Student: The target is a bacterial HEPN domain-containing protein: MDIQKVKNYWLEEAEDDLRVMYHLFESRDYSYALFFGHLTAEKILKALYVVRNKEHAPYSHNLERVAVLSGIELTDDMSSQLEKISRYNIESRYPDDMREFRKLCTEEFTQNEISQIEEIFKWVRSMLI

The starting nanobody, numbered sequentially along its chain, is: QVQLVESGGGLVQPGGSLRLSCAASGFTFSRTAMSWVRQAPGEGFEWVSSIRSVGYTDDGDSAKGRFTTSRDDAKNTLYLQMSNLQPEDTGVYYCATTKGAKSLSGLESWGQGTQVTVSS

Predicted structure:
């Protein structure tokens, strides 16, 4: 397996989803912006997993688990942030849950969450060397 | 209190280059999206470019292919590298904090500006 090629796949996918997150925020599609923000975080953590473990990333959508498996020692604060962001995976939500999630996703809430996703992205990217 | 101080403007010939700097203080620069805007004499403000905390940039039509926006979080400094400057690029260049991208509407704090003059 070509480790750098597989890592670059995940990193480029993460960067593409980051761009989509910004476009959705600009369109006021806030819940979908956070869904892509969750995908961004998941994929960059999987890029780190591949570099650290020299194998294909797991099928997990649990950001906290992927971070730990990648050798990251999480503080309680980082663990709580990753758990929260994992919940933005809207593909697993029922329609009633989707309506409640959309109400939560105001512009201010979404902007704050995007800032947290950006911090995670920068932090994990710095570990990819 | 937010402070933004632009520098690096000056007089250049058409086709020339300048590098603008924006020194930031009074806020967490590394977590803040930034924009460059400009104002030509007698005209309104034009959005030039924006850069997110992660380094993702959006360029306005005037910037594409000629200007590069970058940031150095260790130095709390925003940069605009301008190349192939033309007389229509003459104006005052401002850096600003922003909560959005690709527009003037999200701009919050502004610097005092630095003059760029491209002589014909």

How does it sit?

Tutor: It lies against a mostly helical surface. Its CDR2 residues R52, V54 and Y56 cover a patch including the target's L18, Y22 and F121, while CDR1 reaches E119 and K122, and CDR3 reaches E26 and Q111. All structures and effects on binding here are computed, reflecting how a structure prediction model rates the interface rather than any measurement.

Student: The first round is G100R in the binder's CDR3, where glycine has no steady contact. What happens?

Tutor: It scores above the start and becomes the parent, the design that subsequent mutations build on. R100 lies against the target's F25 and forms a salt bridge with E107. Those gains apparently outweigh the nearby positive R28 and the loss of a bridge from binder D73 to target K122.

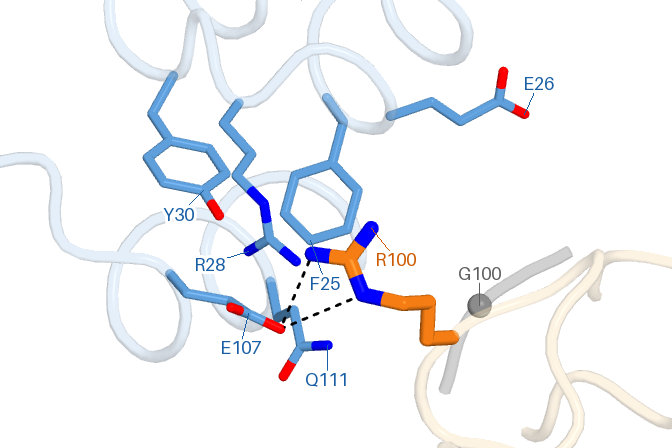
G100R beside target F25, R28 and E107, with the old side chain gray, the new one orange and target residues blue. Here and below, any dashes link polar atoms that lie close in one sampled model; only those that persist from model to model count as bonds in the text.

Student: Binder S103 also lacks a steady contact. What about S103D?

Tutor: It comes out about level, so the parent stays. The aspartate finds no lasting partner either.

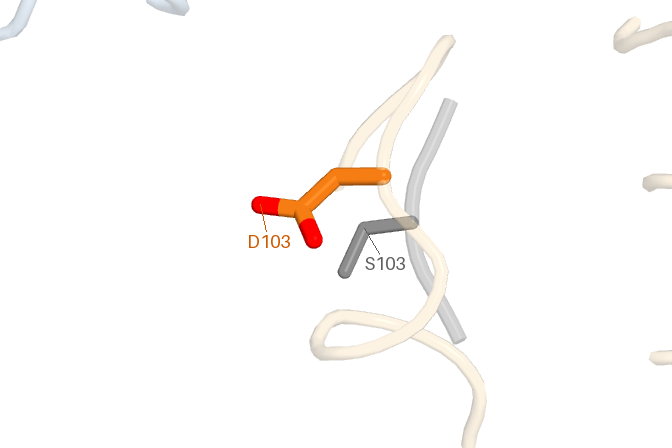
S103D, with no target residue near enough to draw.

Student: Next is S53R+D58Y. Binder S53 hydrogen-bonds to target E118, and binder D58 sits near the similarly charged E26.

Tutor: The pair scores below the parent. R53 bridges to E118 and Y58 hydrogen-bonds to E26, but binder R52 trades its bridge with E26 for one with E118, and V54 loses L18 and K122. The added bulk may unsettle CDR2, though this round cannot separate the mutations.

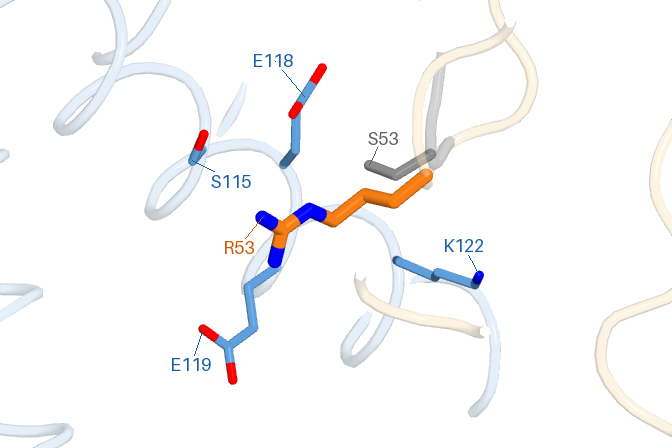
S53R with target S115, E118, E119 and K122.

Student: And V54Q+Y56D? Binder V54 nestles among L18, Y22, E118, F121 and K122, while Y56 rests on R19 and Y22.

Tutor: That falls far below the parent, with no reliable pose to read contacts from. Placing polar and charged groups on a largely hydrophobic patch probably removes the anchor.

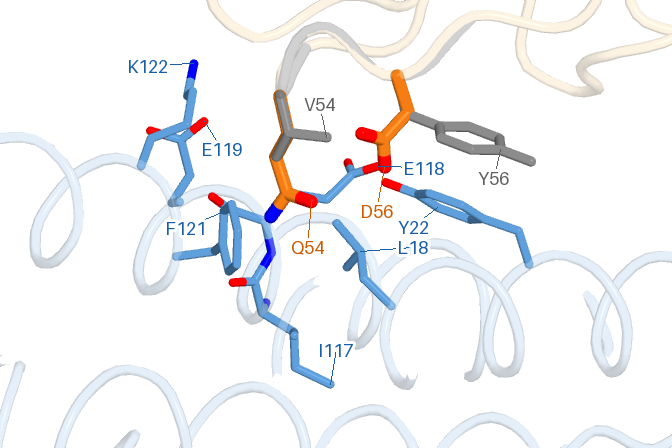
V54Q+Y56D laid onto the parent's pose, near target L18, Y22, F121 and K122.

Student: Binder R31 lies against target E119 and forms a salt bridge with it. How does R31K fare?

Tutor: There is no real change, and R31 stays. Lysine still touches E119 without the bridge, so a long, positive side chain may be enough.

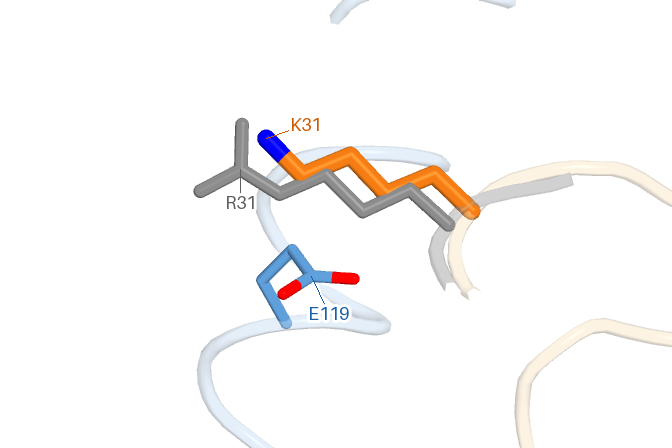
R31K with target E119.

Student: Binder K102 has the same kind of pairing with target E26. What does K102N do?

Tutor: It roughly ties with the parent and is not kept. Asparagine hydrogen-bonds to E26, which seems an adequate substitute.

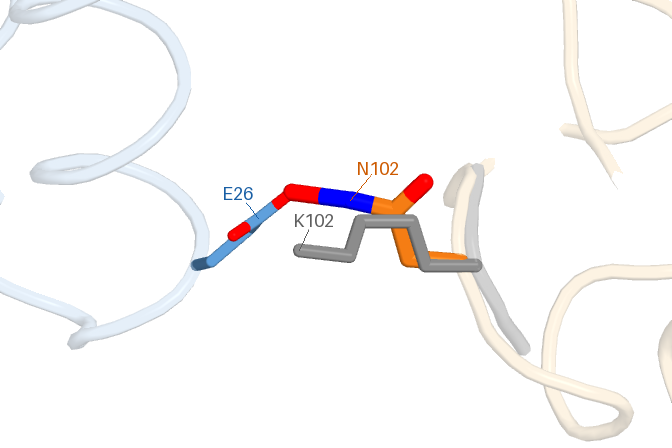
K102N with target E26.

Student: What about D58Y alone, replacing the binder's acid near E26?

Tutor: The result is about even, so D58 remains. Tyrosine only grazes Y22 and E26, and the D73 bridge to K122 returns. This points to S53R, alone or in combination, as the earlier pair's problem.

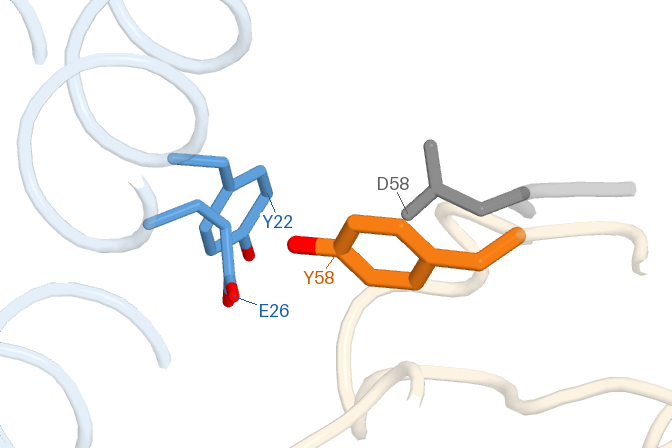
D58Y with target Y22 and E26.

Student: V54I adds a carbon to the binder residue among L18, Y22 and F121. Where does it land?

Tutor: Below the parent. Isoleucine touches the same neighbors, but the backbone hydrogen bond to target R125 disappears. Perhaps the larger side chain shifts the loop out of register.

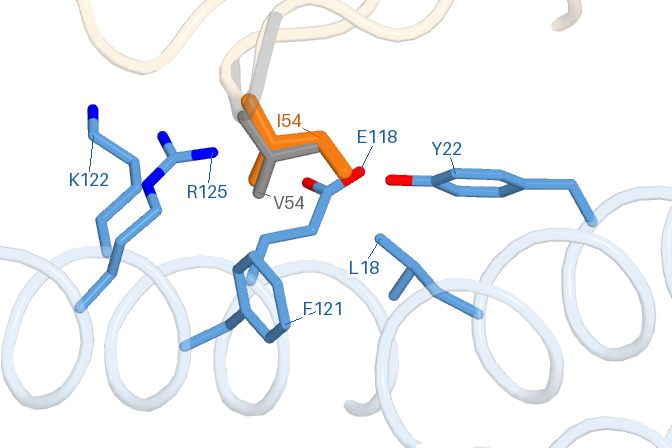
V54I with target L18, Y22, F121 and R125.

Student: Now R52Y+D58R. Binder R52 contacts Y22 and bridges to E26, the acid that D58 sits near.

Tutor: This scores above the parent and replaces it. Y52 keeps the Y22 contact and hydrogen-bonds to E26, R58 takes over the salt bridge, and binder Y56 gains a hydrogen bond to H23. Turning repulsion into attraction plausibly helps, but neither mutation can claim the credit alone.

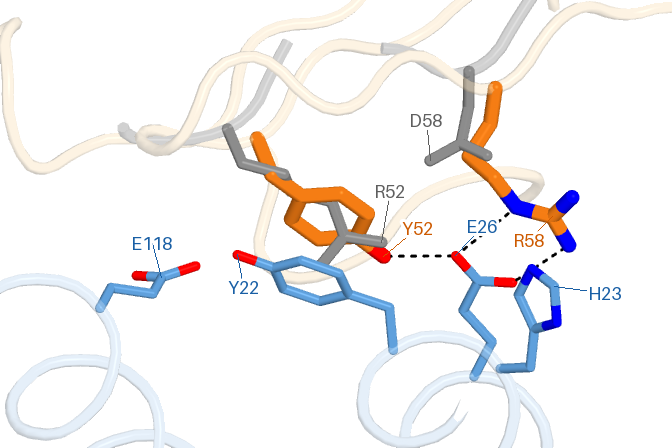
R52Y+D58R with target Y22, H23 and E26.

Student: How does R58K compare, at that bridge to E26?

Tutor: It scores below the parent. Lysine preserves the bridge, yet Y56 loses its bond to H23. Arginine's broad, flat tip may support the neighboring contacts in a way charge alone cannot.

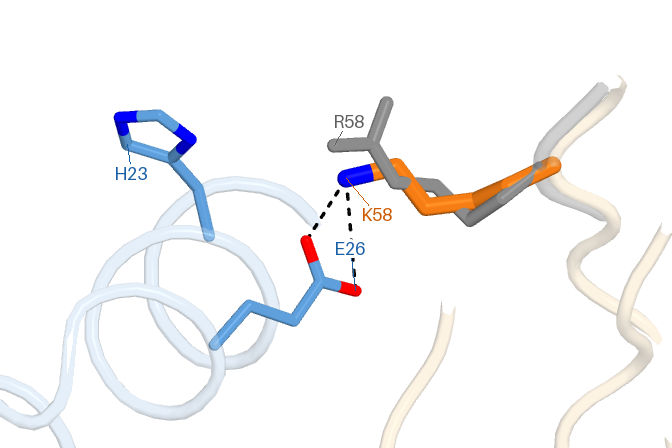
R58K with target H23 and E26.

Student: S103D comes up on this parent, whose S103 still has no steady contact. What is the verdict?

Tutor: It scores above the parent and is carried forward. D103 now bridges to target R28, and binder R100 gains a hydrogen bond to Y30. Since this mutation was neutral before R52Y+D58R, those changes may have positioned CDR3 to use it.

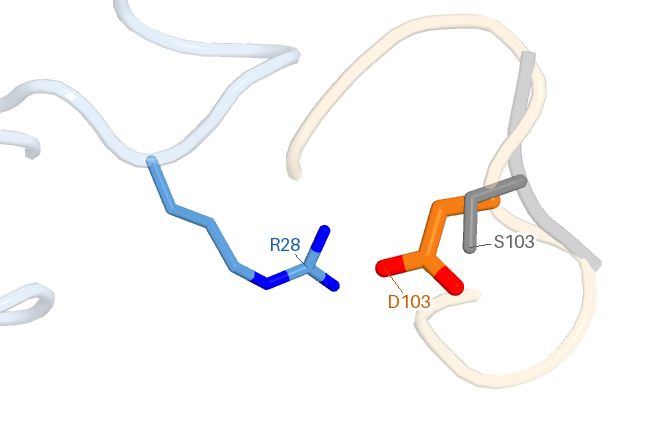
S103D with target R28.

Student: What if R31Y replaces the binder arginine paired with E119?

Tutor: The design drops below the parent. Tyrosine merely brushes E119 and K122, and R100 loses its bond to Y30. Given that lysine was tolerated, positive charge probably matters here.

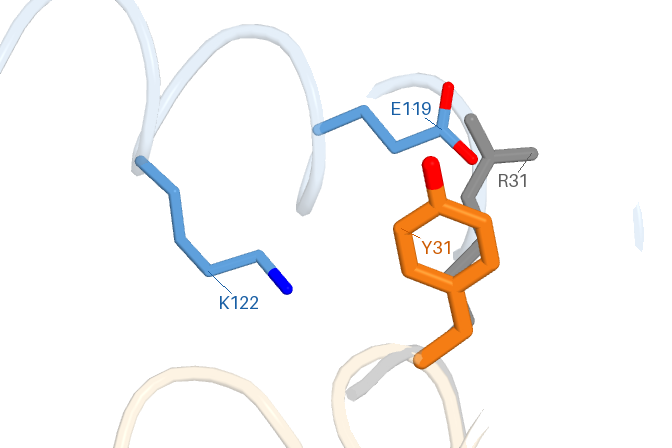
R31Y with target E119 and K122.

Student: Binder Y56 rests on R19 and Y22 and bonds to H23. How about Y56Q?

Tutor: It lands far below the parent. Glutamine touches L18, R19 and Y22 and hydrogen-bonds to the backbone of E15, but the H23 bond and D103's bridge to R28 are gone. A flexible amide is probably a poor replacement for the ring's broad surface.

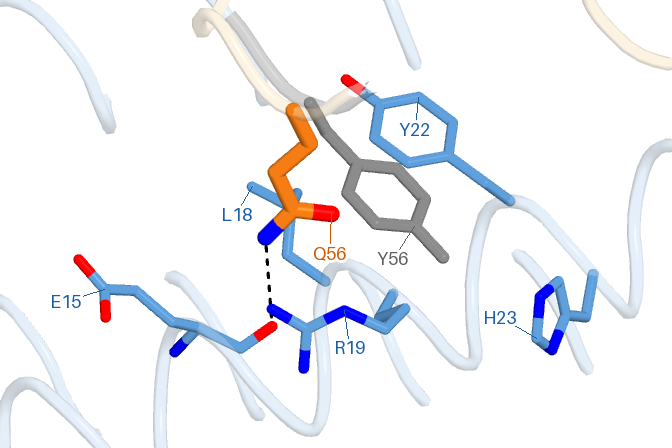
Y56Q with target E15, L18, R19, Y22 and H23.

Student: Then R31M+V54L, changing the binder's partner for E119 and its valine in the hydrophobic patch?

Tutor: Together they score far below the parent. M31 touches E118, E119 and K122 but cannot form a salt bridge, and L54 loses Y22 and the R125 bond. CDR3's links to Y30 and R28 vanish too. Lost charge and altered shape could both contribute.

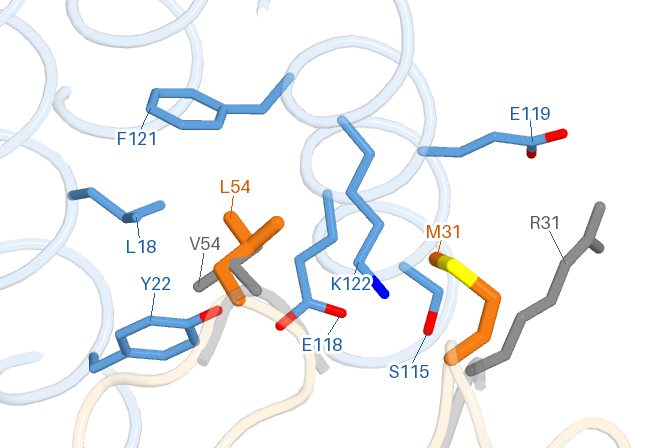
R31M+V54L with target L18, Y22, E119, F121 and K122.

Student: Binder S30 hydrogen-bonds to K122 through its backbone. Does S30N matter?

Tutor: It scores on a par with the parent and is not adopted. The bond survives, as expected for one that needs no particular side chain, although R100's bond to Y30 drops out.

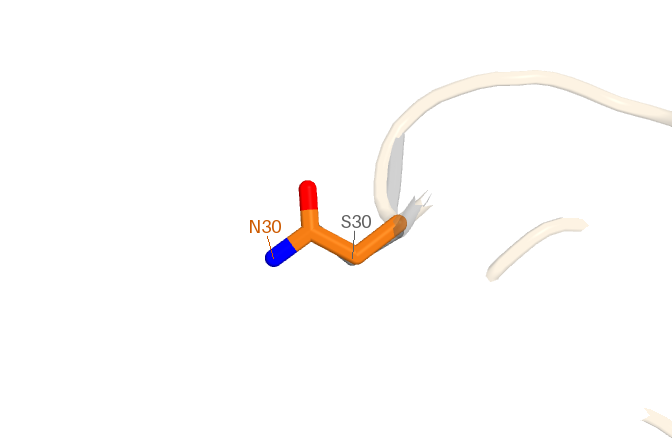
S30N, with no target residue close enough to draw.

Student: And S53A, removing the binder hydroxyl that bonds to E118?

Tutor: The two are about equal, so serine stays. Alanine only skims Y22, E118 and K122, and V54 loses its K122 contact. The hydroxyl appears dispensable.

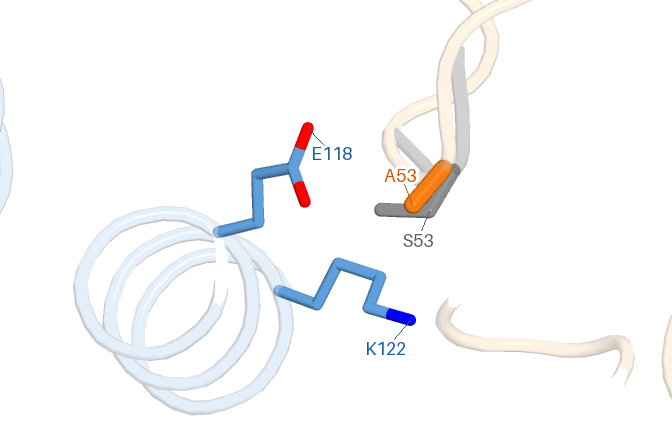
S53A with target E118 and K122.

Student: Which design is best overall?

Tutor: The one carrying R52Y+D58R+G100R+S103D, which scores far above the start with a confidently predicted interface: QVQLVESGGGLVQPGGSLRLSCAASGFTFSRTAMSWVRQAPGEGFEWVSSIYSVGYTRDGDSAKGRFTTSRDDAKNTLYLQMSNLQPEDTGVYYCATTKRAKDLSGLESWGQGTQVTVSS

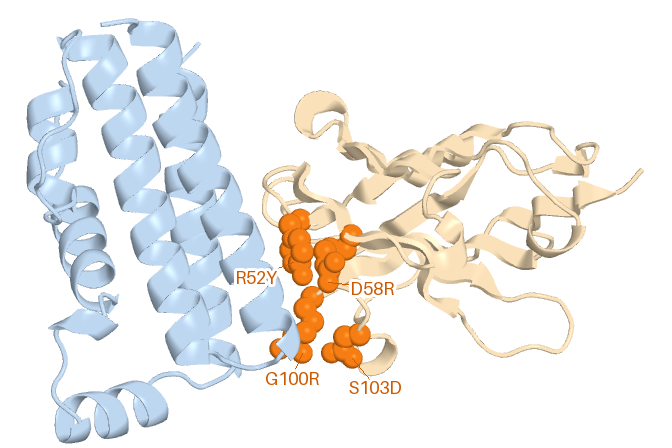
The final complex, target pale blue and binder pale orange, with side chains that differ from the start as orange spheres.

Student: So what does this target want from a binder?

Tutor: The predictions favor a closely fitted hydrophobic center: valine at binder position 54 against the target's L18, Y22 and F121, and tyrosine at 56 against R19, Y22 and H23.

Around it they favor complementary charges and hydrogen bonds. Binder Y52 and R58 together engage E26, R100 reaches F25, Y30 and E107, and a positive residue at 31 faces E119. Aspartate at 103 pairs with R28, though it helps only in the design with Y52 and R58. Positions 30 and 102 tolerate asparagine, and 53 tolerates alanine.

The predictions argue against larger or polar residues at 54, losing the ring at 56, uncharged residues at 31, lysine in place of R58, and probably a bulky side chain at 53.